# Designing a minibinder for a Prolixibacteraceae methyltransferase domain-containing protein

Target sequence: MAERAHPKEFKYFLKSKVFGLIPYYKINPYRKAVFWRYKIARTFCNGKRVLDIPCGMGWGTSLLNNSKSITGIDISEEAINEAKNIYGSVADFRVGDMASINFDSNSFDTIVCLEGFEHVPEDVGDSFLIECSRLVPPKGILVLSTPYPVKGEHSGNPYHIKEYKPVEVREKMIKNGFRVVKEKSKKVDNVIMTIFISEKE

Starting binder: DDDDDDDDDDKEEMLDMLEYGQETASKILEKGKGKAALKAVKALLSDFELSDESYQAIINAFAEPFIEFPNFDKEEFLKIR

This is the structural model for those sequences.
Amino acid sequence: MAERAHPKEFKYFLKSKVFGLIPYYKINPYRKAVFWRYKIARTFCNGKRVLDIPCGMGWGTSLLNNSKSITGIDISEEAINEAKNIYGSVADFRVGDMASINFDSNSFDTIVCLEGFEHVPEDVGDSFLIECSRLVPPKGILVLSTPYPVKGEHSGNPYHIKEYKPVEVREKMIKNGFRVVKEKSKKVDNVIMTIFISEKE
Amino acid sequence: DDDDDDDDDDKEEMLDMLEYGQETASKILEKGKGKAALKAVKALLSDFELSDESYQAIINAFAEPFIEFPNFDKEEFLKIR
Repeated sequence: MAERAHPKEFKYFLKSKVFGLIPYYKINPYRKAVFWRYKIARTFCNGKRVLDIPCGMGWGTSLLNNSKSITGIDISEEAINEAKNIYGSVADFRVGDMASINFDSNSFDTIVCLEGFEHVPEDVGDSFLIECSRLVPPKGILVLSTPYPVKGEHSGNPYHIKEYKPVEVREKMIKNGFRVVKEKSKKVDNVIMTIFISEKE
Repeated sequence: DDDDDDDDDDKEEMLDMLEYGQETASKILEKGKGKAALKAVKALLSDFELSDESYQAIINAFAEPFIEFPNFDKEEFLKIR
């Protein structure tokens, strides 16, 4: 028996061994929402050159491991240091600013921006979309999520600088040469989280 | 207020999270980074509220394929909680 288990065979063994044995568990609801967004984003990353911004401490970034390459960018040096410490062997992490991304044009096939757009001033968000348009070739994909409050008033989150209406996001995509090809939404507490899947024209 | 369908959805979601996390940990171990793999698994498991029985079932099944890696510290791994 000289053959080693293939990574896909690990998946089979885990599910088959624990199915029906777990009498009680509960998932952290914010982590469940993070996983939901990255699970969707992952479907656009297979074999692709991927940028994840902001990447935080890299947990979600590591779930894009079906990519050809992964680059994670975050403005927090502390978050990047931790991301490198844990996930640096499977992704390239850099400190950086969404307004000015230090990579050549057409360096990525897929850009992932999950829950970062609301944390920057609108002019920085506009600069980010200009950078996204530069960084991907035609047919390149932008996967972007941002929350909108269920009641239409600000959610009360002190870190949200602007909570965009979906129509505003769609208009900004068109302005920057993207076409929104799919939207997926999920209610989480007092906000609706929408993922916009956009293709560069 | 019935909890039967919600429990099945959460179980499948948890199993998906564990499966993707195991794949990540495997890739880190293949690069020789045993301590980083341990930290990745600790971060993953912190997302769940688990009974002691559930934790033991998960951690034992999760770790089983990693015993073959020479940079895997099984004793330290089982003490994550």

All structures and binding outcomes here are computed predictions, and none has been measured.

## Round 1: tyrosine 20 to lysine, lysine 27 to tyrosine

With both changes, the binder is predicted to underperform the starting design. Lys20 keeps the tyrosine's contact with target Phe35 but loses Arg42, perhaps because like charges repel. Tyr27 reaches target Val90 but gives up a hydrogen bond to the target's Asn65 backbone. Either change could be responsible, and neither is kept.

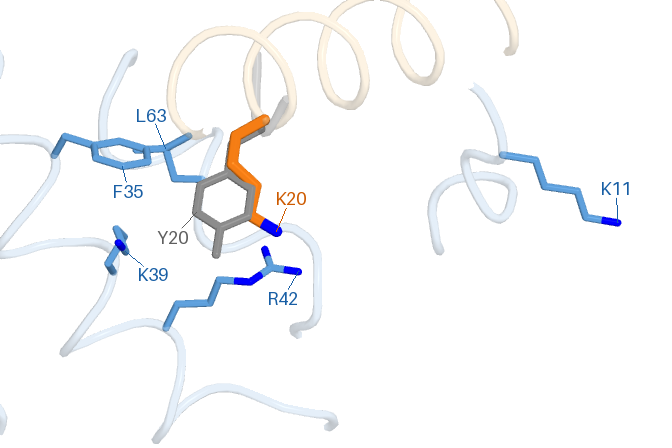
Tyrosine 20 to lysine, with the old side chain gray, the new one orange, and target residues including Phe35, Lys39 and Arg42 blue. Throughout, dashed lines are the polar contacts of just the one model drawn; the description keeps to bonds found in a majority of the models.

## Round 2: alanine 36 to glycine

Relative to the starting design, this change weakens the predicted association. Ala36 rests against target Ile86, which glycine hardly reaches. Losing the methyl group may also loosen the binder's second helix, since glycine is a poor helix former.

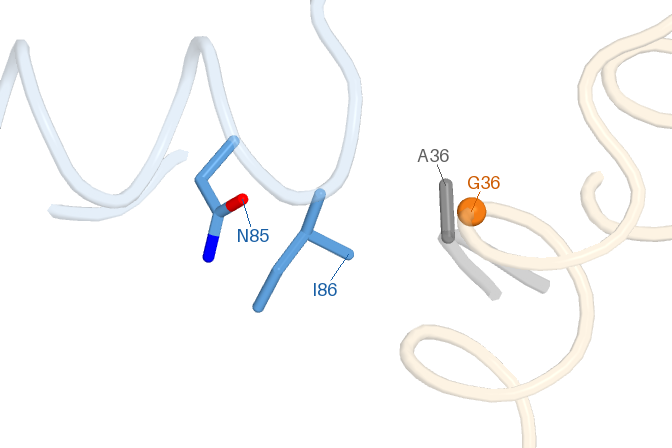
Alanine 36 to glycine, beside target Asn85 and Ile86.

## Round 3: aspartate 16 to glutamate, aspartate 47 to serine

The predicted outcome is a gain of affinity. Glu16 retains the aspartate's contact with target Phe35 and its salt bridge to Lys39, but drops the bridge to Lys15. Ser47 keeps the backbone pairing with target Asn28 and replaces a salt bridge to Arg31 with a hydrogen bond.

Binder Ala43 and Ser46 now hydrogen bond to that arginine too, so a small neutral neighbor may let it settle against the helix end. The credit cannot be split, and both changes carry forward.

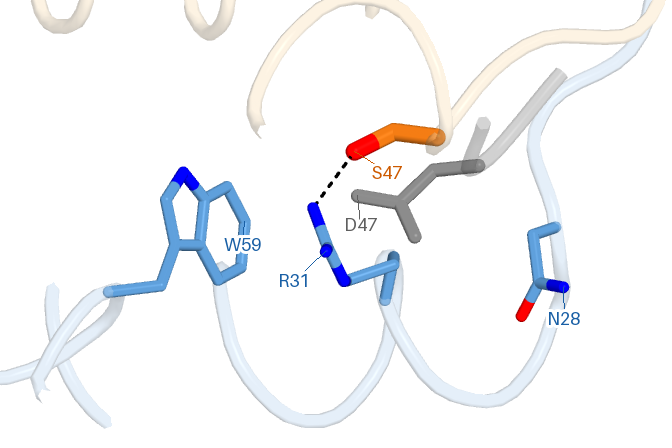
Aspartate 47 to serine, with target Asn28, Arg31 and Trp59.

## Round 4: tyrosine 20 to isoleucine

This variant should bind about as well as the best design so far. Isoleucine preserves the packing against target Phe35 and Arg42, reaches Leu63, and adds a backbone hydrogen bond to Asn65. An aromatic ring seems optional here, though Tyr20 stays.

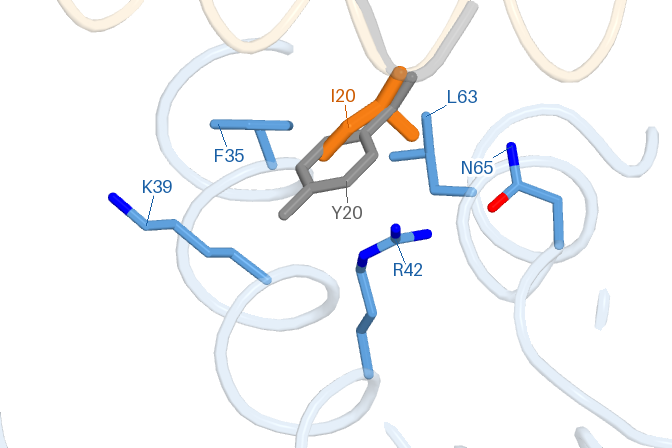
Tyrosine 20 to isoleucine, among target Phe35, Arg42, Leu63 and Asn65.

## Round 5: glutamate 64 to aspartate

The model estimates that this change diminishes binding. Glu64 lies against target Phe13, whereas aspartate, one methylene shorter, finds no steady partner. Reach may matter more than charge, although the whole binder also shifts, which makes a purely local explanation uncertain.

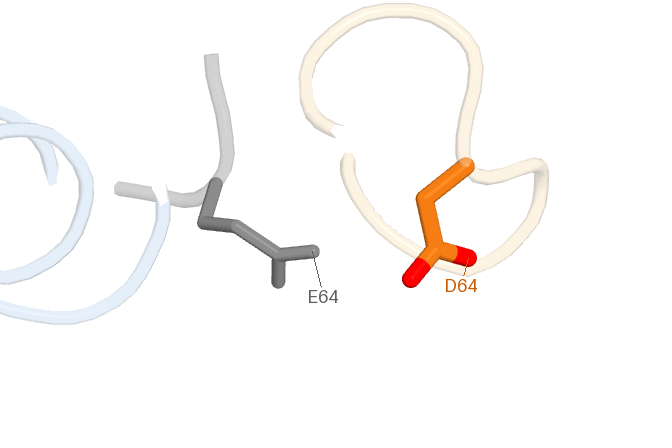
Glutamate 64 to aspartate, with the old binder overlaid on the new pose and no target residue near enough to show.

## Round 6: glutamine 22 to arginine, phenylalanine 48 to leucine

The computed outcome for target engagement is a loss. Gln22 packs against target Phe10, while arginine only grazes Phe10, Phe13 and Leu14, a greasy patch that may suit a charge poorly. Leu48 still meets target Ile27, as phenylalanine does, but binder Ser46 loses its hydrogen bond to target Arg31.

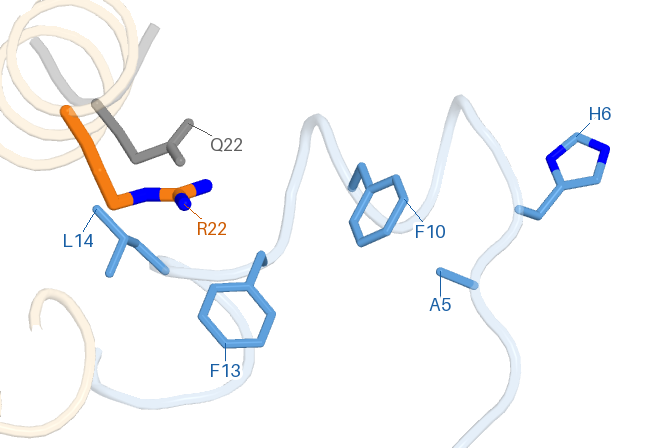
Glutamine 22 to arginine, near target Phe10, Phe13 and Leu14.

## Round 7: lysine 39 to isoleucine, phenylalanine 48 to leucine

This pair is predicted to underperform the best design so far. Ile39 maintains contact with target Ile86 but cannot make the lysine's hydrogen bond to Asn85. Leu48 touches target Tyr25 as well as Ile27, and binder Ser46 again lets go of target Arg31. Leu48 appears in both losing pairs, but is never tested alone.

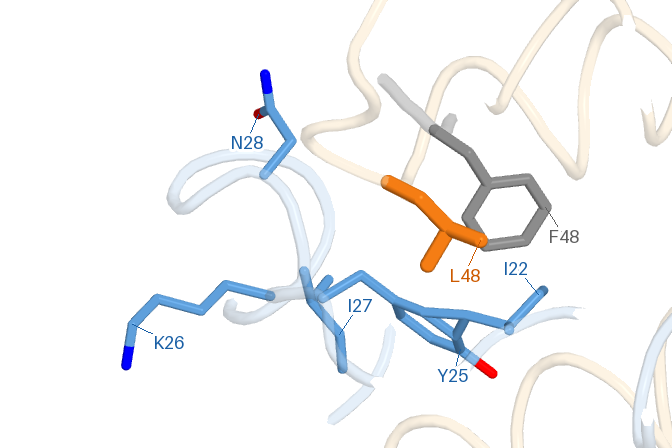
Phenylalanine 48 to leucine, beside target Tyr25, Lys26 and Ile27.

## Round 8: aspartate 5 to glutamate

Relative to the best design so far, the predicted association is essentially unaltered. Neither side chain holds a steady contact with the target, so the extra length probably just extends into solvent.

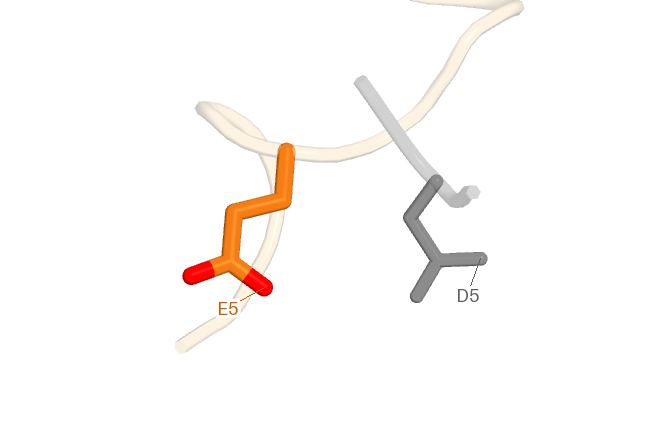
Aspartate 5 to glutamate, with the old binder overlaid on the new pose and no target residue within drawing range.

## Round 9: glutamate 13 to aspartate

The prediction is no real change in affinity. Glu13 lies against target Lys32 and Phe35 and forms a salt bridge with Lys32. Aspartate gives these up and pairs with target Lys39. With lysines on either side, one partner can apparently replace another.

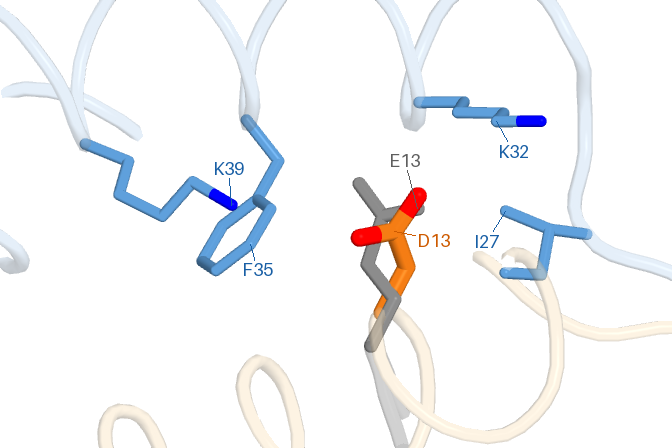
Glutamate 13 to aspartate, with target Lys32, Phe35 and Lys39.

## Round 10: methionine 17 to tyrosine

This variant should bind less tightly than the best design so far. Met17 fits among target Ile27, Phe35 and Trp59, while tyrosine keeps the aromatic neighbors but loses Ile27. A flexible nonpolar chain probably follows this hydrophobic surface better than a rigid ring.

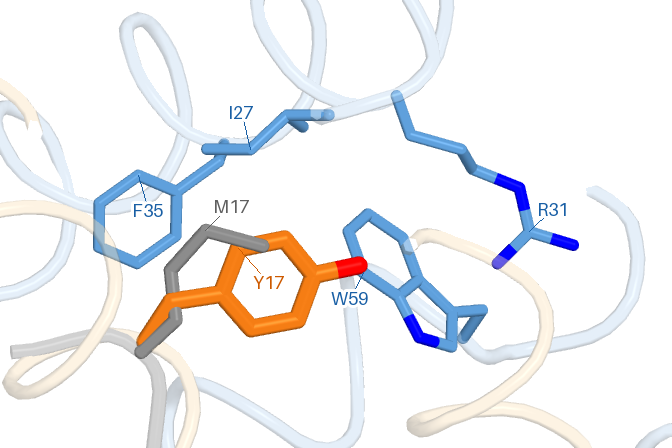
Methionine 17 to tyrosine, among target Ile27, Arg31, Phe35 and Trp59.

## Round 11: isoleucine 28 to tyrosine

The model estimates that this change sharply diminishes binding. Tyrosine keeps the isoleucine's contact with target Val90, adds Ser89, and hydrogen bonds to the Ile86 backbone. However, binder Thr24 loses both its hydrogen bond to the target's Ser62 backbone and its packing against Tyr87. The bulky ring may wedge this part of the helix away, so new local contacts can come at their neighbors' expense.

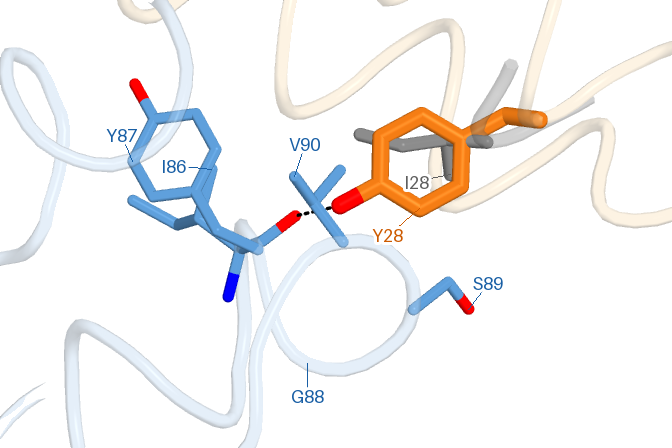
Isoleucine 28 to tyrosine, against target Ile86, Tyr87, Ser89 and Val90.

## Round 12: proline 65 to tryptophan

The computed outcome for target engagement is an improvement. Proline touches only target Phe10, whereas tryptophan spreads across Glu9, Phe10 and Phe13. The broad indole ring plausibly covers these aromatics better, and removing proline may also relax the binder's third helix. Trp65 carries forward.

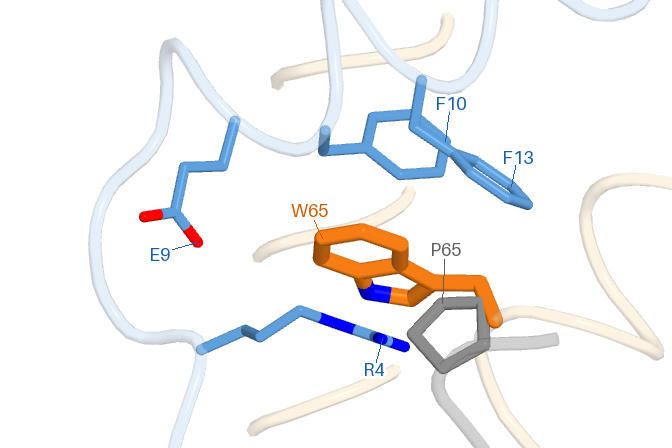
Proline 65 to tryptophan, beside target Glu9, Phe10 and Phe13.

## Round 13: aspartate 10 to asparagine

The binder is predicted to perform like the best design so far. Asp10 touches target Ile27 and forms a salt bridge with Lys32, while asparagine makes just a hydrogen bond to that lysine. A neutral polar partner appears sufficient, and Asp10 stays.

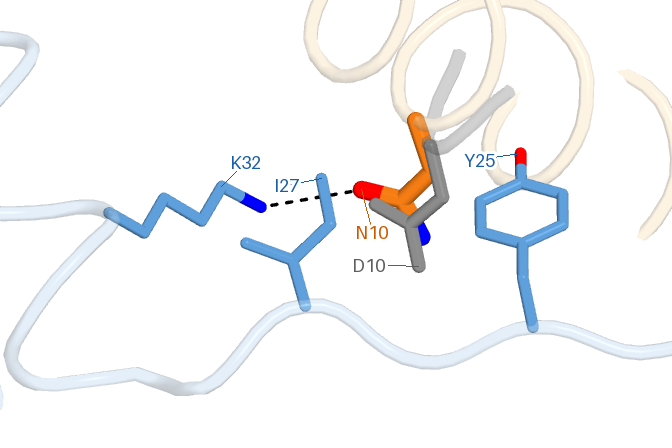
Aspartate 10 to asparagine, with target Tyr25, Ile27 and Lys32.

## Round 14: tyrosine 20 to isoleucine, serine 51 to proline

Together, these leave the predicted association about where it is. Ile20 repeats its earlier contacts, gaining target Leu63 and Asn65 while losing the tyrosine's contact with Lys39. Proline has no backbone NH, and Pro51 trades the serine's backbone hydrogen bond with target Tyr24 for packing against Pro23 and Tyr24. The trades may cancel, and neither change is kept.

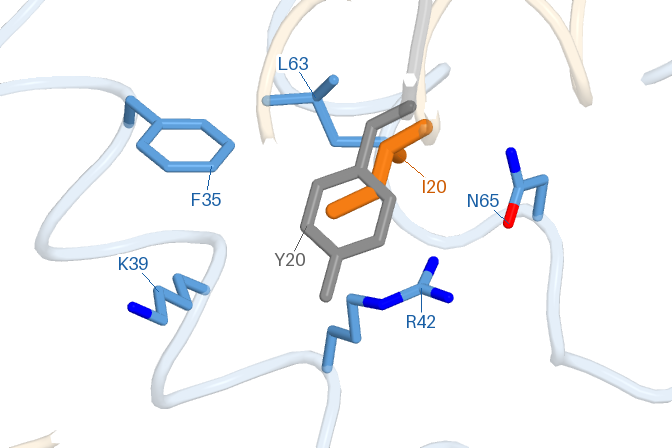
Tyrosine 20 to isoleucine, near target Phe35, Lys39, Arg42 and Leu63.

## Round 15: lysine 31 to arginine

Predicted affinity shows no clear change. Both side chains lie against target Ser89, and arginine adds a hydrogen bond to its backbone. That bond may earn little because water competes for it at the interface rim.

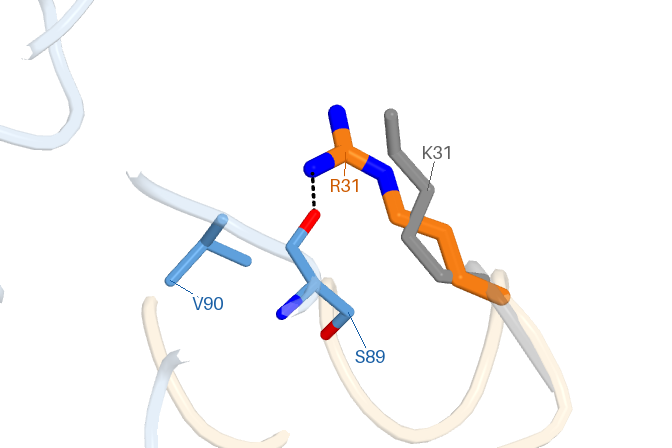
Lysine 31 to arginine, next to target Ser89 and Val90.

## Round 16: phenylalanine 48 to valine, tryptophan 65 to glutamate

This variant should bind about as well as the best design so far, which stays in place. Val48 only brushes the target's Tyr25 to Ile27 strand, where phenylalanine packs against Ile27. Glu65 keeps target Phe10 but loses Glu9 and Phe13.

Elsewhere, binder Met14, Ile58 and Ala61 gain contacts with target Ile27, Leu14 and Phe13, respectively, which may compensate. The tie suggests that neither ring is indispensable, and that some of the benefit of Trp65 could come from removing proline.

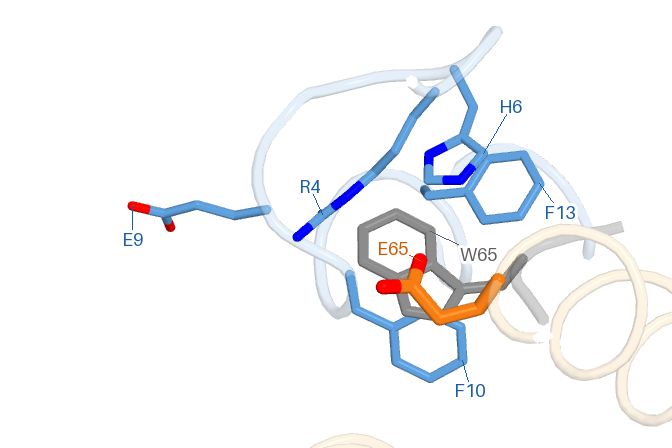
Tryptophan 65 to glutamate, near target Glu9, Phe10 and Phe13.

## The resulting design

The best design overall comes from round 12. It carries aspartate 16 to glutamate, aspartate 47 to serine and proline 65 to tryptophan. It is predicted to bind better than the starting design, with a confidently modelled interface.

Final binder: DDDDDDDDDDKEEMLEMLEYGQETASKILEKGKGKAALKAVKALLSSFELSDESYQAIINAFAEWFIEFPNFDKEEFLKIR

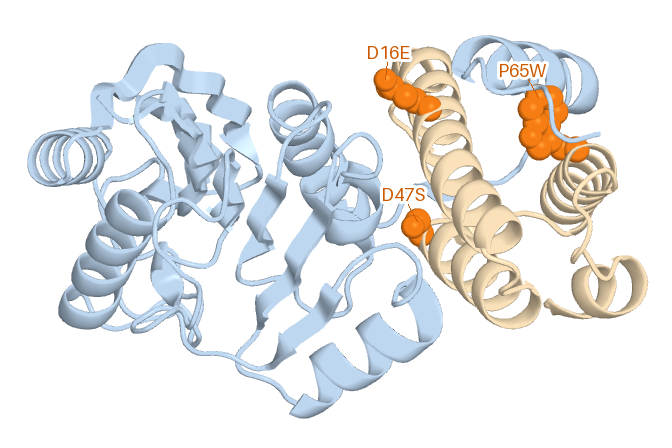
The final complex, with the target pale blue, the binder pale orange and the changed side chains as orange spheres.

## What this target wants from a binder

The predictions favor a first helix that fits the target closely. That means flexible, nonpolar Met17 against target Ile27, Phe35 and Trp59, tyrosine or isoleucine at binder position 20, and compact Ile28 against target Val90, leaving Thr24 room to hydrogen bond. Along the second helix, they favor keeping Ala36 against target Ile86.

Near the target's basic residues, polar partners are favored, but not every salt bridge is needed. Binder Glu16 facing target Lys39 and Ser47 facing Arg31 help as a pair, while binder positions 10, 13 and 31 tolerate conservative swaps. Binder Ser47 and Glu49 also pair through their backbones with target Asn28 and Lys26, a feature the best design retains.

At target Phe10 and Phe13, the predictions favor the reach of binder Glu64 and tryptophan over proline at position 65, though glutamate there also holds up alongside Val48.

They argue against tyrosine at binder position 17 and especially 28, glycine at 36, and aspartate at 64. Lys20, Arg22, Tyr27, Ile39 and Leu48 in the binder are weaker suspects, since each appears only in a losing pair.